Client: My target is a bacterial AlpA family phage regulatory protein: MLSNVLRPKYAIKMLGISRAKFFDMQNPNSPRFEPTFPKRIRLGANSVGYLEHEIMEWLKSRQEA

The starting antibody Fv is: VH: QVQLVQSGAEVKKPGSSVKVSCKASGYTFKSHSIHWVRQAPGQGLEWMGIIPRNKGTAYYNQRFKGRVTITADESTSTAYMELSSLRSEDTAVYYCARGGRRSLYFDYWGQGTLVTVSS VL: DIVMTQTPLSLSVTPGQPASISCRSSQSLVHSGGLIILHWYLQKPGQSPQLLIYKDSNRASGVPDRFSGSGSGTDFTLKISRVEAEDVGVYYCMQDTQLPLTFGQGTKLEIK

In silico complex, binder last:
Amino acid sequence: MLSNVLRPKYAIKMLGISRAKFFDMQNPNSPRFEPTFPKRIRLGANSVGYLEHEIMEWLKSRQEA
Amino acid sequence: QVQLVQSGAEVKKPGSSVKVSCKASGYTFKSHSIHWVRQAPGQGLEWMGIIPRNKGTAYYNQRFKGRVTITADESTSTAYMELSSLRSEDTAVYYCARGGRRSLYFDYWGQGTLVTVSS
Amino acid sequence: DIVMTQTPLSLSVTPGQPASISCRSSQSLVHSGGLIILHWYLQKPGQSPQLLIYKDSNRASGVPDRFSGSGSGTDFTLKISRVEAEDVGVYYCMQDTQLPLTFGQGTKLEIK
Repeated sequence: MLSNVLRPKYAIKMLGISRAKFFDMQNPNSPRFEPTFPKRIRLGANSVGYLEHEIMEWLKSRQEA
Repeated sequence: QVQLVQSGAEVKKPGSSVKVSCKASGYTFKSHSIHWVRQAPGQGLEWMGIIPRNKGTAYYNQRFKGRVTITADESTSTAYMELSSLRSEDTAVYYCARGGRRSLYFDYWGQGTLVTVSS
Repeated sequence: DIVMTQTPLSLSVTPGQPASISCRSSQSLVHSGGLIILHWYLQKPGQSPQLLIYKDSNRASGVPDRFSGSGSGTDFTLKISRVEAEDVGVYYCMQDTQLPLTFGQGTKLEIK
């Protein structure tokens, strides 16, 4: 259904969290690491993104019943 | 009817290793994560680690990082937990439990596997 | 690690009477992006734990409506409006806001 690729700033905006927290959640050495958070995808040499539908699935799963 | 069926009880000597299996059925195995939780006799529950859906890198409670290995085999729908350098304090019932695609609470648990470590 | 502290550790209840179990976290469990809070499990005698309440207040499938969960921040409560014989066992809260996932020490519920 959703095929949009979100750049980090838009994923951060959708989640309603700080940039620092967004990257902290993806750091496996952090206590706030989210092991089921969507993997980033490579878009180019210095460019990463996230599938919008995966970000939404994660948010719904962690937020609602 | 989701089921998690674990391997049988084991008696081990200090210094050895144990590998407990957890065979899943009733759902698409790779769609959910598997967690491992242990319970020493008469004690509470202790989370050991997770292997997320799509069987990849497992993540561990730091207190077990050097001794625990969690793996999964999609072809047999089976997760494994191996604990090395066993000590008497590792005597416990070991449970596998299913998490969600993205959630971290456990909706189904295996029957448990008693591992006894004694000389 | 987030320490989860349950009170009481043991509870003896006359059938038909209410029961209340408290769980307190050493840090706030409120997530800035969502409600990734607290879950409750019941371990009946001789059985594996089973999910009772997830995300603070949602009953798992098959759980009677006499069970309810509530709370916020650091203070969470499981209530049983009328205790029945089948409710005996050990109740555990668990937080999933930070790794490692941590449980309370358990509350043993018995019938008087």

How does it sit?

Consultant: Every structure and binding outcome here is predicted from a model, not measured. Numbering is sequential along each chain. VH R101 and R102 pair with target E57, R102 also with E54, and VL D96 with target R62. VH I50, P52, Y59 and L104 join VL L99 around target P35.

Client: VL I36, in CDR-L1, has no steady target contact. Should I worry about I36W?

Consultant: Yes, binding is predicted to worsen. No reliable pose emerges, though tryptophan may be too bulky for this loop.

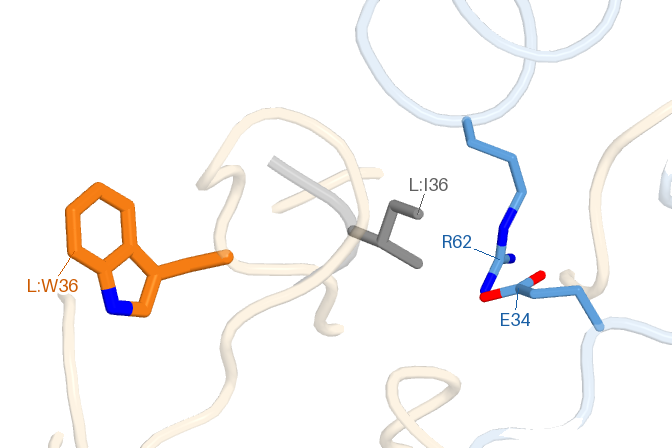
VL I36W overlaid on the baseline pose near target E34 and R62, with the old side chain gray, the new orange and target residues blue. In every panel, a dashed line is a polar contact in that particular model; a bond that most other predictions lack is treated as absent in the text.

Client: VL T97, in CDR-L3, also lacks a steady contact. Would T97L lose grip?

Consultant: Yes, its predicted grip loosens greatly. The pose is uncertain, and contacts don't explain why.

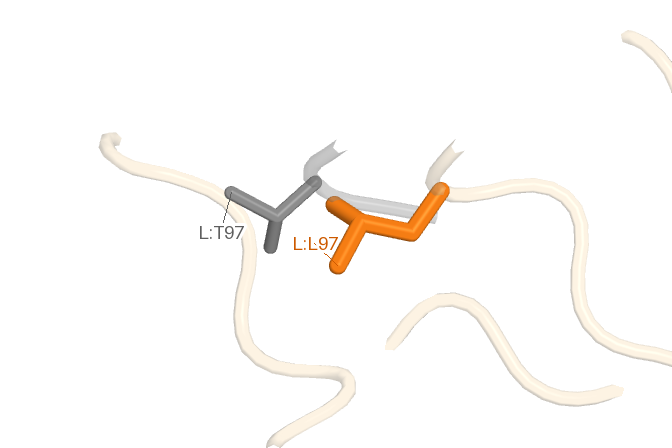
VL T97L, with no target residue close enough to draw.

Client: VH R53, in CDR-H2, grazes target E57. Should R53K bind worse than the baseline?

Consultant: Yes, it is predicted worse, with no dependable pose. Lysine keeps the charge, so arginine's reach or shape may matter.

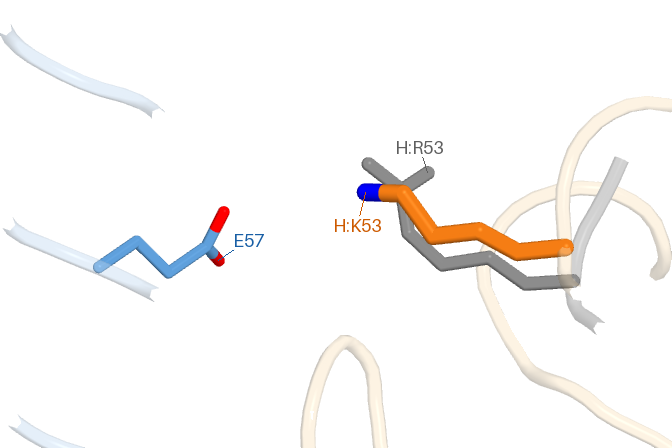
VH R53K near target E57.

Client: VL L99, in CDR-L3, rests against target F33 and P35 and shares a backbone hydrogen bond with P31. Might L99I wreck binding?

Consultant: No, it is predicted to enhance it, and becomes the baseline. Isoleucine keeps the packing without the P31 bond. VL L35 gains target E64, while VL K55 and Q98 lose target Q63 and R32, respectively. Branching nearer the backbone may seat the loop better.

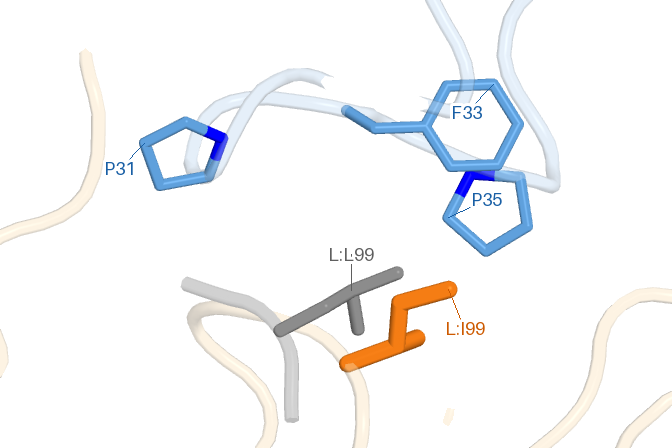
VL L99I beside target P31, F33 and P35.

Client: With VL I99 against target F33 and P35, would I99P lose grip?

Consultant: Yes, its modelled grip loosens sharply, leaving no clear pose. Proline probably distorts the loop and covers that patch less well than leucine or isoleucine.

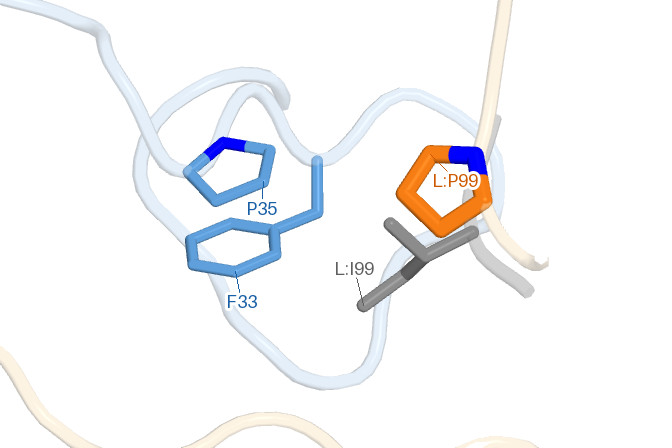
VL I99P beside target F33 and P35.

Client: VH L104, in CDR-H3, touches target P35 and R62. Should the L104Y mutant bind worse?

Consultant: Yes, far worse in the prediction. It finds no convincing pose, perhaps because tyrosine's ring overfills the space.

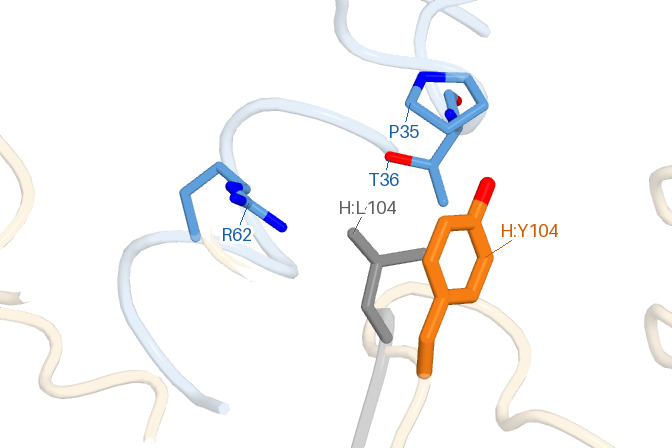
VH L104Y with target P35, T36 and R62.

Client: VL L35, in CDR-L1, lies along target R62, Q63 and E64. Is L35N a worry?

Consultant: Yes, predicted binding falls steeply, and the pose is unresolved. A polar amide may pack poorly against the carbon portions of those residues.

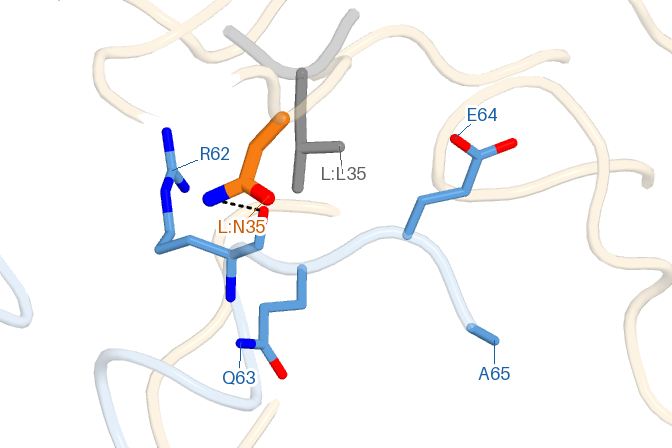
VL L35N along target R62 to A65.

Client: On this baseline, VL T97 brushes target E34 and R62. Would T97L loosen the grip here?

Consultant: No, the predicted grip tightens, so it joins L99I in the baseline. Leucine still only brushes those residues, but VL H31, S32 and G33 gain contacts with target Q63, while VH S103 loses a hydrogen bond to target S61. This mutation fared badly before L99I, which suggests that isoleucine changes how the loop accommodates it.

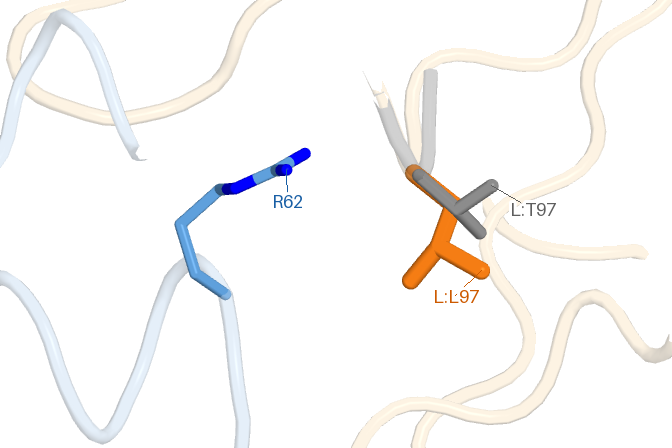
VL T97L near target R62.

Client: VH P52, in CDR-H2, sits against target P35. Should P52M bind worse?

Consultant: Yes, it is computed to be far worse, with no trustworthy pose. Proline's compact ring may both fit P35 and shape the loop.

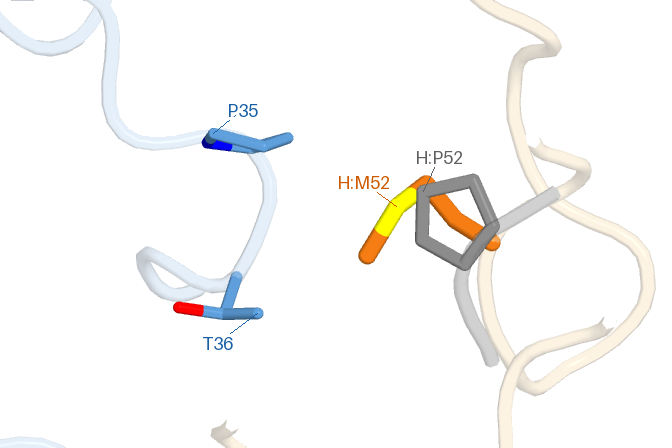
VH P52M beside target P35 and T36.

Client: VL K55, in CDR-L2, hydrogen bonds to target S61's backbone. Should K55T concern me?

Consultant: Yes, expected binding is much weaker. Threonine makes no lasting contact, probably being too short. VL S32, G33 and G34 also lose contacts with target Q63, although VH R53 gains a salt bridge to target E57.

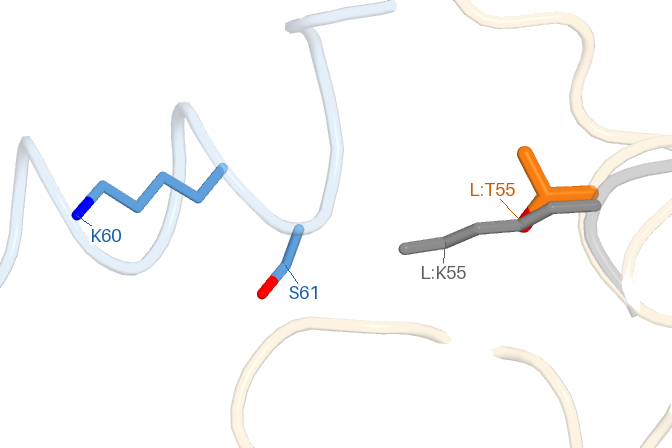
VL K55T near target K60 and S61.

Client: VH R102, in CDR-H3, forms salt bridges with target E54 and E57, hydrogen bonds with T36 and touches P38 and W58. Would R102P lose grip?

Consultant: Yes, its predicted grip slackens greatly, with no settled pose. Proline lacks the charge and length that likely suit this acidic patch.

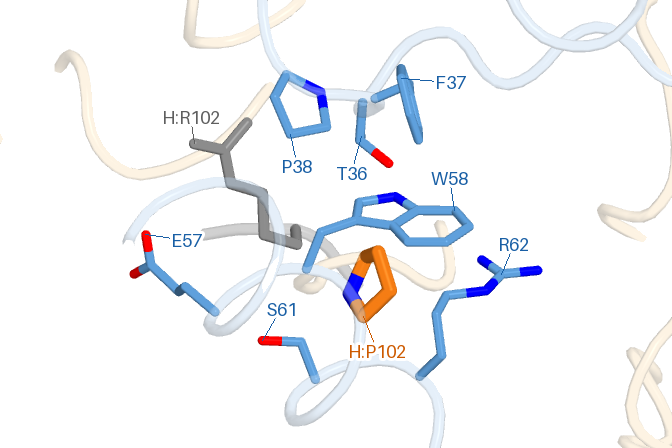
VH R102P with target T36, P38, E57 and W58.

Client: VL H31, in CDR-L1, hydrogen bonds to target E34 and touches W58, R62 and Q63. Should H31Y bind worse?

Consultant: Yes, it is predicted far worse. Tyrosine keeps all but W58, yet VL G33 and G34 lose backbone bonds to the target's tail, around Q63. The larger ring may displace the loop, and new contacts from VH R53 and R102 don't compensate.

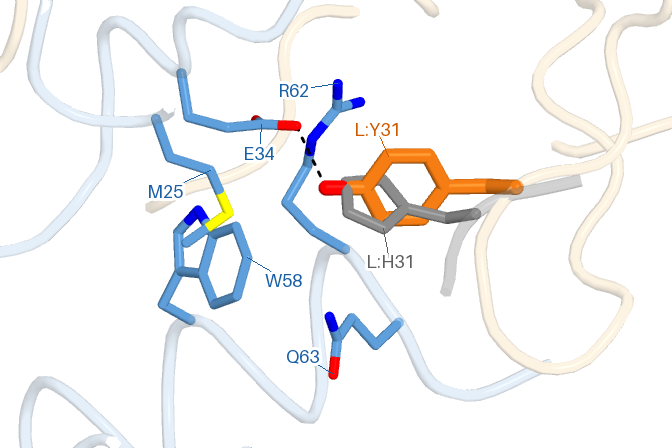
VL H31Y with target E34, W58, R62 and Q63.

Client: VL I37, in CDR-L1, leans on target R62. Could I37L spoil binding?

Consultant: No, predicted binding improves, and this mutant becomes the baseline. Leucine only skims R62, but VL L97's backbone gains a hydrogen bond to it. The altered shape may let that arginine settle against CDR-L3.

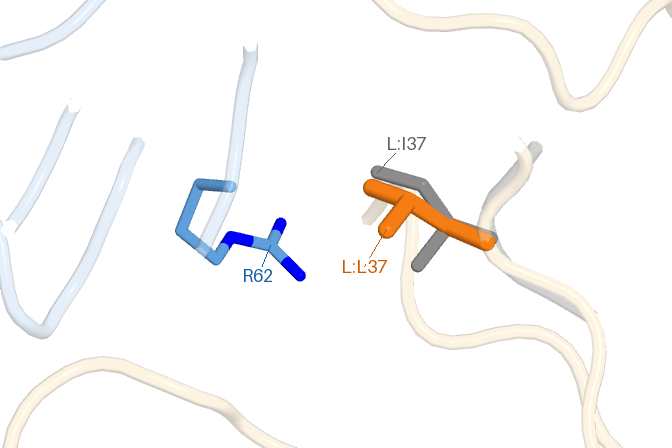
VL I37L beside target R62.

Client: VL D96, in CDR-L3, holds target R62 by a salt bridge and a backbone hydrogen bond. Would D96G lose grip?

Consultant: Yes, its computed grip is far looser, and its placement uncertain. Glycine removes the countercharge and may make the loop too flexible.

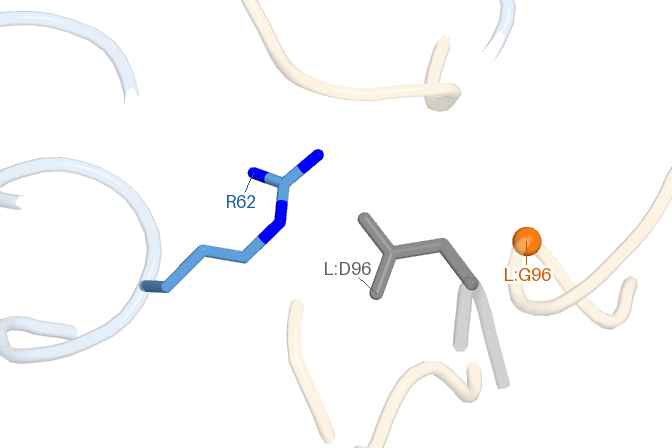
VL D96G beside target R62.

Client: VL S32, in CDR-L1, touches and hydrogen bonds to target Q63. Should S32G bind worse?

Consultant: Yes, it is expected to be far worse. Glycine scarcely reaches target R62 and Q63, and VL G33, G34 and L35 lose backbone bonds to the tail. Serine probably keeps the loop aligned.

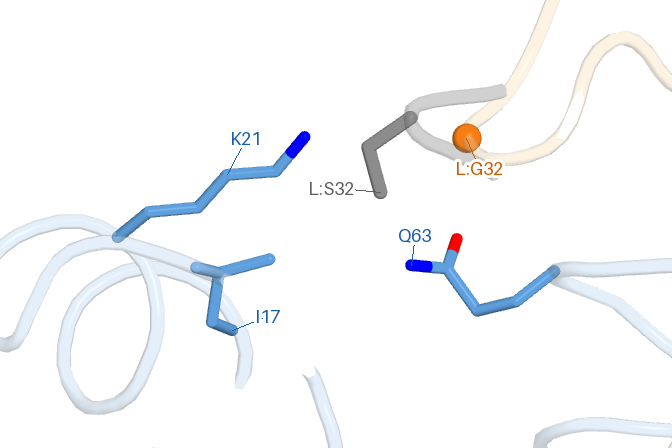
VL S32G with target I17, K21 and Q63.

Client: VL G33 bonds backbone to backbone with target Q63 and A65. Should I be wary of G33N?

Consultant: Yes, predicted binding drops heavily, without a reliable pose. This turn may need glycine's small size or backbone freedom.

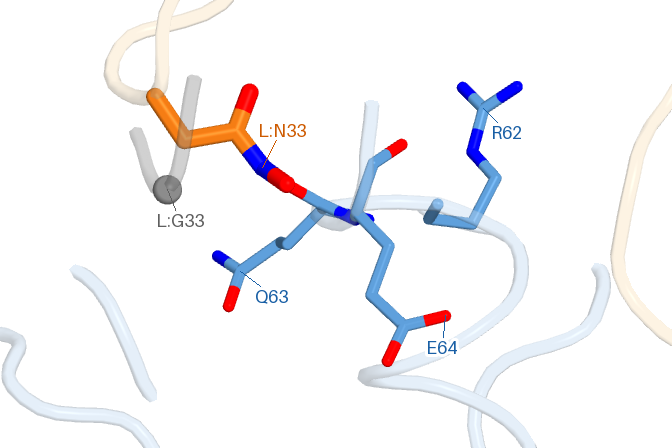
VL G33N near target R62, Q63 and E64.

Client: VL L35 now lines target R62 through A65, with a backbone bond to Q63. Would L35V lose grip?

Consultant: No, its predicted grip stays about the same, and the baseline keeps leucine. Valine retains the bond and the packing against Q63 and E64. Given asparagine's result, nonpolar character seems more important than length.

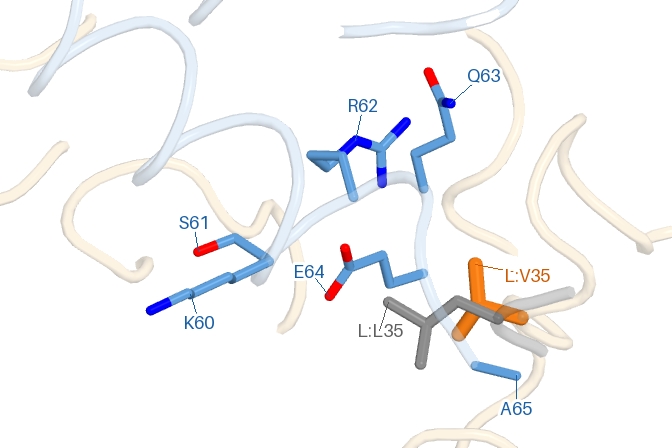
VL L35V along target K60 to A65.

Client: Which design comes out best?

Consultant: The one with VL I37L, T97L and L99I, predicted to bind far better than the start, with a confidently modelled interface: VH: QVQLVQSGAEVKKPGSSVKVSCKASGYTFKSHSIHWVRQAPGQGLEWMGIIPRNKGTAYYNQRFKGRVTITADESTSTAYMELSSLRSEDTAVYYCARGGRRSLYFDYWGQGTLVTVSS VL: DIVMTQTPLSLSVTPGQPASISCRSSQSLVHSGGLILLHWYLQKPGQSPQLLIYKDSNRASGVPDRFSGSGSGTDFTLKISRVEAEDVGVYYCMQDLQIPLTFGQGTKLEIK

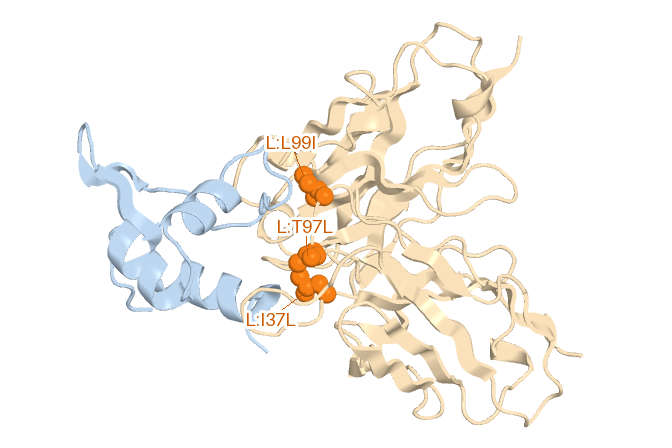
The final complex, with the target pale blue, the binder pale orange and changed side chains as orange spheres.

Client: What does this target want from a binder?

Consultant: The predictions favor arginines at VH 101 and 102 facing the target's E54 and E57 patch, and aspartate at VL 96 facing target R62. Around target P35, they favor snug packing from VH P52, Y59 and L104 and VL I99. The target's tail suits a CDR-L1 with H31, S32, G33, G34 and leucine or valine at 35, with the long VL K55 reaching target S61.

The modelled gains come from modest aliphatic mutations in VL, with leucine at 97 helping only once I99 is present. The predictions argue against larger rings at VL 31, VL 36 or VH 104, new prolines in contact loops, and removing the side chains that make these salt bridges and hydrogen bonds.